Reshaping a nanobody against a Helicobacter thioesterase

The surface this nanobody covers is built mainly from two helical stretches of its target, a thioesterase domain-containing protein from Helicobacter. One lies early in the chain and runs into a loop, and the other lies at the C-terminal end. Together they present a tryptophan and several isoleucines among polar side chains and exposed backbone.

The target sequence: MYQTRIYYEDTDCGGIVYHSNYLKYCERARSEWFFSQGILPQQNNIGFVVKNMTLDFLSPAKLGDLLTIHTEILEQKNVSITLKQTILRDSLQKNSLEKSDSKPIFTAIITLVCLESTTQRITKIPQWAKEIFQISH

The starting nanobody: QVQLVESGGGLVQAGGSLRLSCAASGSISGANSMGWYRQAPGKQRELVAAILRKKTPIYADSVKGRFTLSRDNAKNTVYLQMNSLKPEDTAVYYCNVYDGTSYWGQGTQVTVSS

All structures and outcomes here were computed, so experiments might tell a different story. Residues are numbered sequentially along each chain, not by an antibody scheme.

At the start, the nanobody's CDR1 hydrogen-bonded to the target's backbone at Ser36 and Gln37, with CDR3 resting nearby. CDR2 lay along the target's Gln127, Trp128, Glu131 and Ile135, while framework residue Leu47 touched the target's Ile39, Trp128 and Asn44. Each variant was made from the baseline, meaning the best design up to that point, and compared with it.

In the presence of K54M/Y98E, predicted binding appeared greatly diminished. Lys54 in CDR2 had leaned on the target's Ile135, and Tyr98 in CDR3 had covered the target's Gln37 and Gly38. The variant had no reliable docked position. Replacing a broad ring with a charged carboxylate could be costly here, but the two changes cannot be separated.

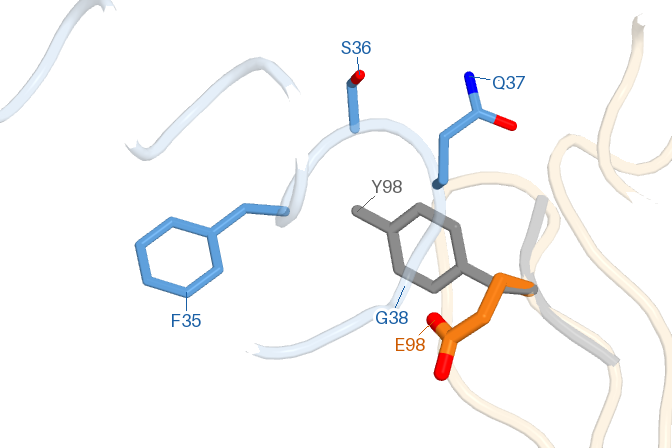
Y98E laid onto the earlier design's pose near the target's Phe35 to Gly38, with the old side chain gray, the new one orange and target residues blue. These views use one predicted model apiece and draw its polar contacts as dashes; the description keeps to bonds found in a majority of the models.

Judged against the baseline, the Y98T variant's modelled hold on the target was looser. This time Tyr98 changed alone, and again no dependable pose emerged. Glycine has no side chain, so the target's Gly38 leaves a stretch of backbone that a flat ring can lie against. Threonine is probably too short to cover it.

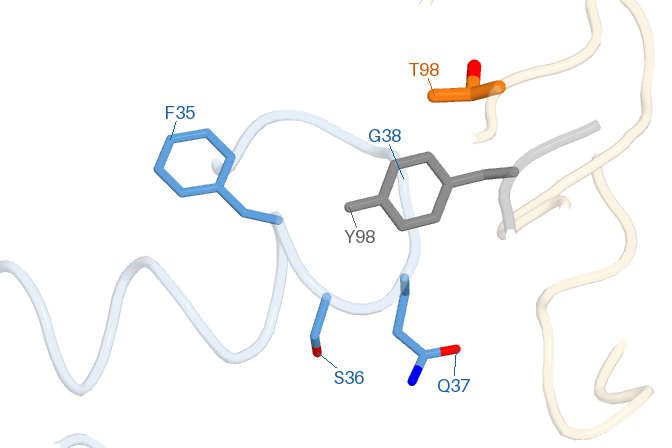
Y98T beside the target's Phe35, Ser36, Gln37 and Gly38.

Variant S33G had lower predicted affinity than the baseline. Ser33 in CDR1 had made a hydrogen bond to the backbone of the target's Gln37, and the glycine version could not be placed with confidence. Glycine removes the hydroxyl and makes a loop more flexible, and either effect might have mattered.

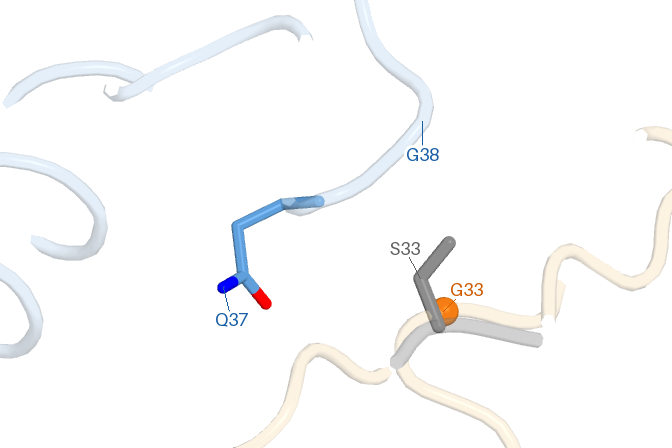
S33G next to the target's Gln37 and Gly38.

I58H was expected to weaken binding severely. Ile58 in CDR2 had nestled against the target's Trp128 and Glu131, whereas histidine left the docking uncertain. A branched hydrocarbon suits the face of a tryptophan, and the flatter, more polar imidazole likely filled that space poorly.

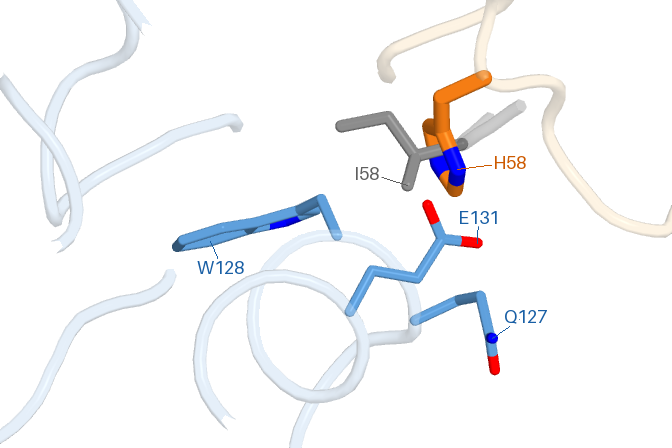
I58H with the target's Gln127, Trp128 and Glu131.

With T56R present, predicted binding appeared essentially unaffected, so the starting design remained the baseline. Thr56 in CDR2 had touched the target's Glu131. Arginine kept that contact, formed a salt bridge with the same glutamate and hydrogen-bonded to the target's Gln134. Such bonds may earn little when water competes for them and a long side chain must be held still.

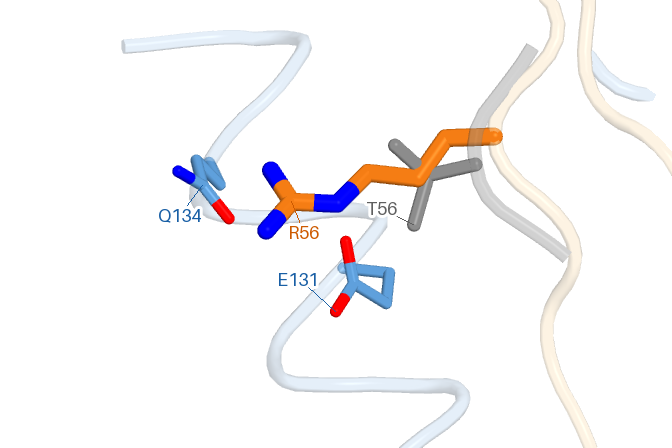
T56R alongside the target's Glu131 and Gln134.

Compared with the baseline, Y59M had a firmer modelled hold, and it became the new baseline. Position 59 in CDR2 bonded to the target's Gln127 through its own backbone, both as tyrosine and as methionine. Elsewhere, the nanobody's Arg53 gained a hydrogen bond to the backbone of the target's Ser36 as Asn32 lost one, and the nanobody's Leu52 came away from the target's Ile135. The loops may have settled differently, but these contacts do not clearly explain the gain.

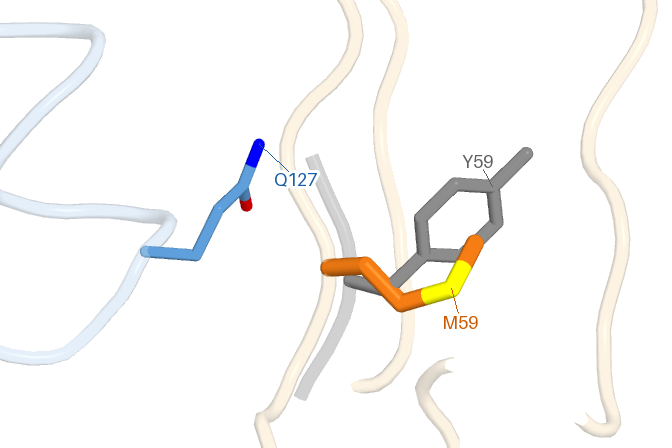
Y59M near the target's Gln127.

For variant S33Q, predicted affinity was lower than the new baseline's. Glutamine gave up serine's bond to the target's Gln37 backbone and lay against the target's Ile39 instead. The nanobody's Asn32 and Leu52 recovered their earlier contacts, but Arg53 lost its bond to the target's Ser36, and Ile58 lost a contact it had by then made with Ile39. With glycine also faring worse, the position seemed to need a short polar group.

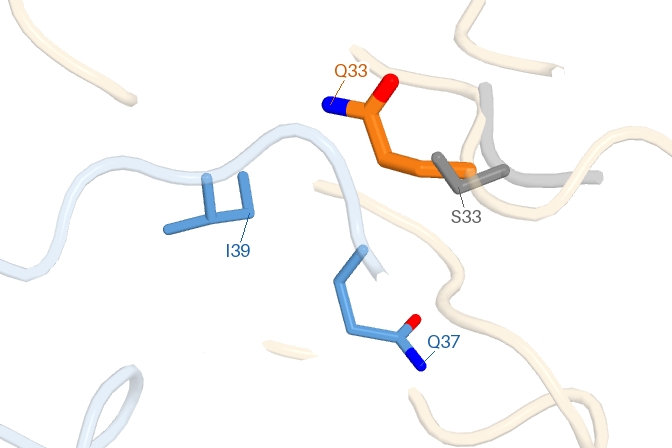
S33Q with the target's Gln37 and Ile39.

S33N/Y98N was expected to weaken binding sharply. In the baseline, Ser33 bonded to the target's Gln37 backbone, while Tyr98 covered the target's Gln37 and Gly38 and also bonded to its Phe35 backbone. The double variant found no convincing pose. Asparagine can make hydrogen bonds, but it has neither serine's compactness nor tyrosine's reach, and either change could have been responsible.

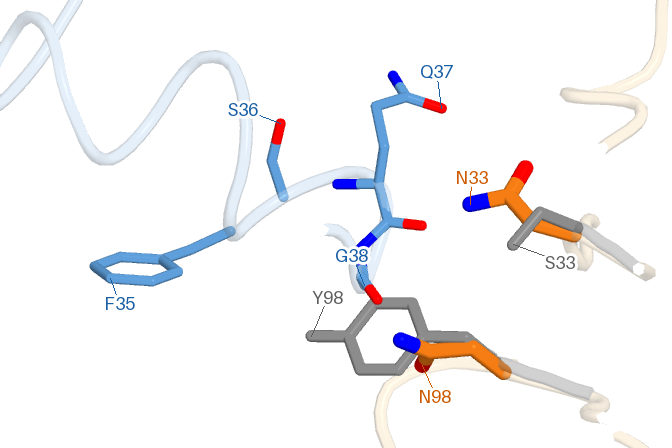
S33N/Y98N laid onto the earlier design's pose beside the target's Phe35 to Gly38.

In the presence of N32R/L52I, predicted binding appeared enhanced, and both changes joined Y59M in the baseline. Asn32 in CDR1 had no longer been making steady contact, whereas arginine reached the backbone of the target's Ser36. In CDR2, Leu52 had touched the target's Gln37 and Ile132, and isoleucine added Ile39, Glu131 and Ile135, spanning both helical stretches.

The neighbors shifted too. The nanobody's Arg53 traded its bonds to the target's Ser36 and Gln37 for contact with Ile135. Its Lys55 replaced Thr56 against the target's Glu131, and its Ile58 reached the target's Gln127. Better hydrophobic packing and the restored CDR1 bond are both plausible causes, and neither change was tested alone.

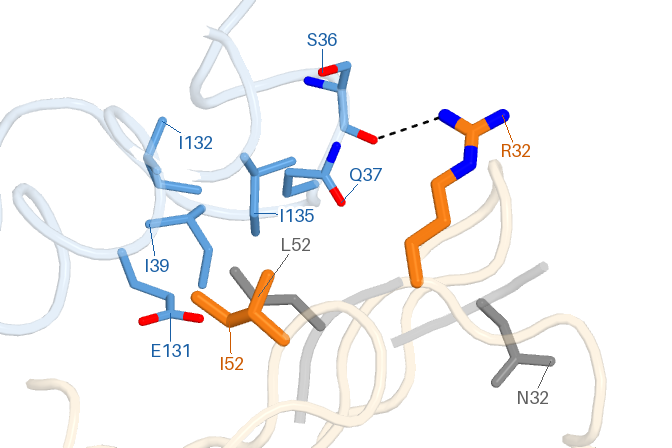
N32R/L52I among the target's Ser36, Gln37, Ile39, Glu131, Ile132 and Ile135.

Against this baseline, the R32Y variant's modelled hold was far looser. Arginine's bond to the target's Ser36 backbone disappeared, and tyrosine only grazed Ser36 and Gln37. A rigid ring may sit badly where a flexible side chain can adapt, although the contacts alone hardly account for so large a drop.

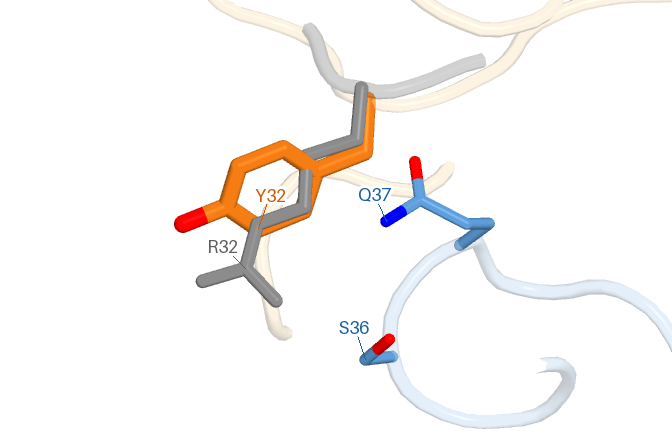
R32Y near the target's Ser36 and Gln37.

Variant Y98R showed much lower predicted affinity. Tyrosine had been bonding to the target's Phe35 backbone while covering Gln37 and Gly38, and with arginine there was no trustworthy pose. Since a long side chain did not substitute any more than a short one had, the ring and its hydroxyl probably mattered more than size.

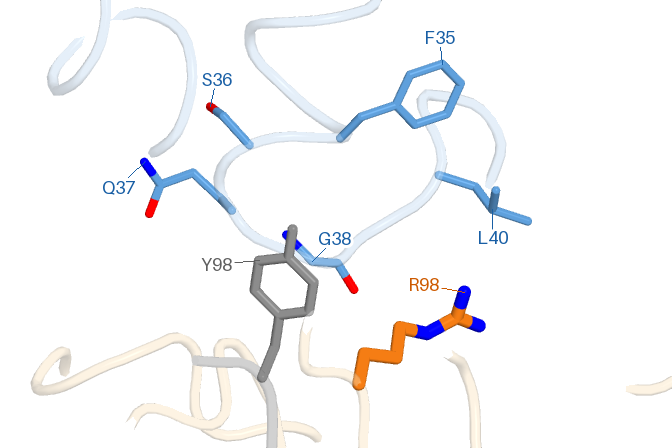
Y98R beside the target's Phe35 to Gly38 and Leu40.

P57I was expected to improve binding, and it was carried forward. Pro57 in CDR2 had bonded to the target's Gln127 in the starting design but by now only brushed it. Ile57 restored a bond through its backbone. Proline restricts the chain and lacks an amide hydrogen, so replacing it may have let the backbone align better.

Around it, the nanobody's Arg53 gained a bond to the target's Ile135 backbone, Ile58 regained contact with the target's Ile39, and framework residue Asp61 met the target's Pro126. The gain came even though the nanobody's Arg32 lost its bond to Ser36 and Ile52 drew back from Ile39 and Glu131.

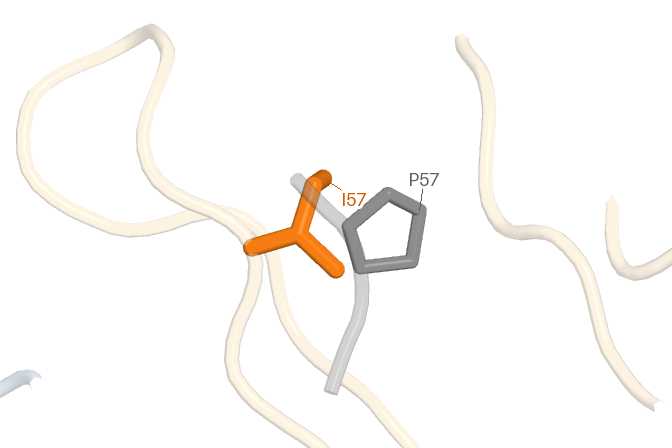
P57I, with no target residue close enough to be drawn.

With R53G in place, predicted binding appeared diminished. Arg53 in CDR2 had both rested on the target's Ile135 and bonded to its backbone, while glycine made no lasting contact. The nanobody's Arg32 and Ile52 returned to the target's Ser36 and Ile39 respectively, without making up the difference. Arginine's long stem and polar tip probably both suited this end of the helix.

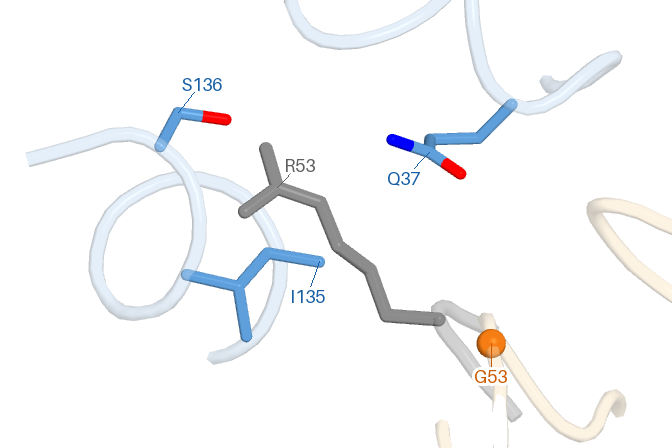
R53G with the target's Gln37, Ile135 and Ser136.

Judged against the baseline, the R32K variant's modelled hold was neither firmer nor looser, and arginine stayed. Both side chains only skimmed the target's Ser36 and Gln37. With no steady bond left to lose, one flexible, positive residue apparently served as well as another.

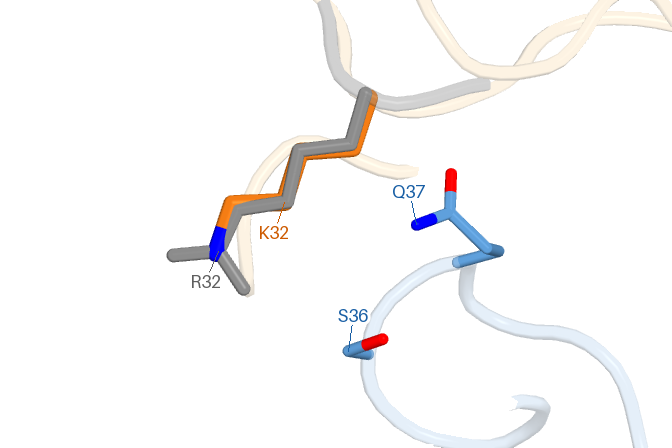
R32K near the target's Ser36 and Gln37.

Variant I52D/R53M had far lower predicted affinity and no well-defined pose. Ile52 had been lying against the target's Gln37 and Ile135, with Arg53 also holding Ile135. Aspartate brings a charge to a largely hydrophobic spot, and methionine cannot reproduce arginine's side-chain hydrogen bonding. Either could have hurt.

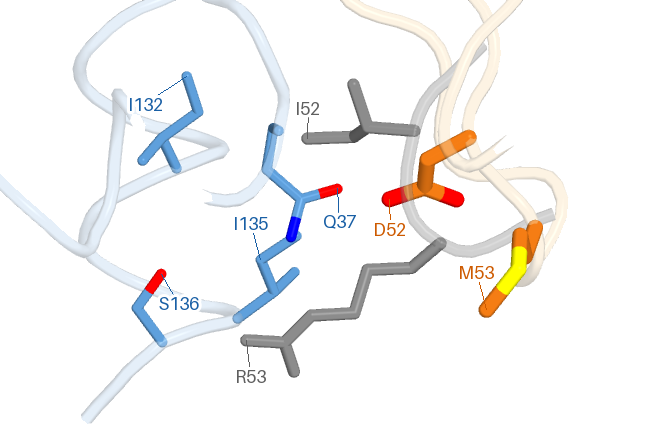
I52D/R53M laid onto the earlier design's pose by the target's Gln37, Ile132, Ile135 and Ser136.

R53S/I58N was expected to weaken binding greatly. Besides shortening Arg53 where it met the target's Ile135, it replaced Ile58, which by then sat among the target's Ile39, Trp128, Glu131 and Ile132. No pose could be assigned confidently. The result agreed with the losses from R53G and I58H, though each change's share is unknown.

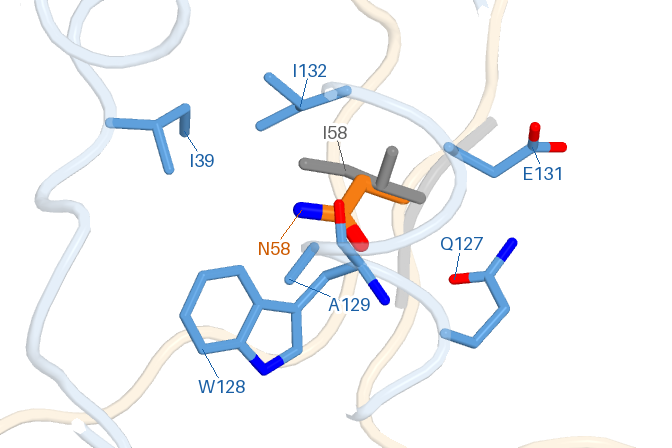
I58N laid onto the earlier design's pose among the target's Ile39, Gln127, Trp128, Glu131 and Ile132.

The best design overall was N32R/L52I/P57I/Y59M. It was predicted to bind far better than the start, with moderate confidence in the modelled interface.

Its sequence: QVQLVESGGGLVQAGGSLRLSCAASGSISGARSMGWYRQAPGKQRELVAAIIRKKTIIMADSVKGRFTLSRDNAKNTVYLQMNSLKPEDTAVYYCNVYDGTSYWGQGTQVTVSS

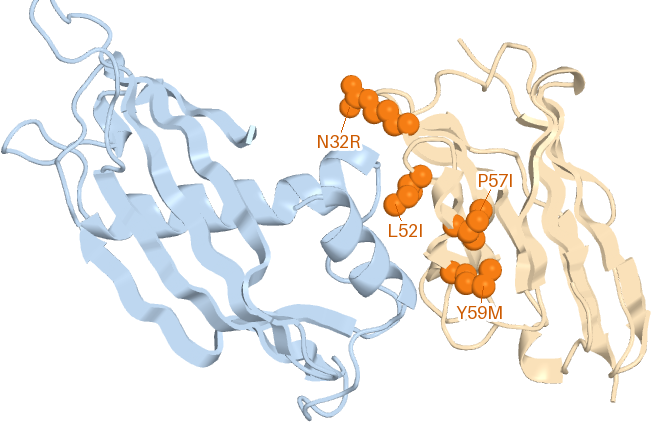
The whole final complex, with the target pale blue, the nanobody pale orange and the side chains that differ from the start as orange spheres.

For this target, the predictions favor a hydrophobic center ringed by backbone hydrogen bonds. The center was the nanobody's Ile58, against the target's Ile39, Trp128 and Ile132, and Ile52, against Gln37 and Ile135. Framework Leu47, never varied, also touched Trp128. Around these, the predictions favor a small serine at binder position 33 for the target's Gln37 backbone, tyrosine at 98 over Gln37 and Gly38, and arginine at 53 for Ile135. Isoleucine at 57 and methionine at 59 were preferred, both reaching the target's Gln127 through their backbones, and position 32 accepted arginine or lysine.

The predictions disfavor polar or charged residues at binder positions 52 and 58, though the evidence at 52 came from a paired change. They also weigh against shortening Arg53, replacing Ser33 or Tyr98, and placing tyrosine at 32. An added salt bridge from position 56 to the target's Glu131 brought no predicted advantage.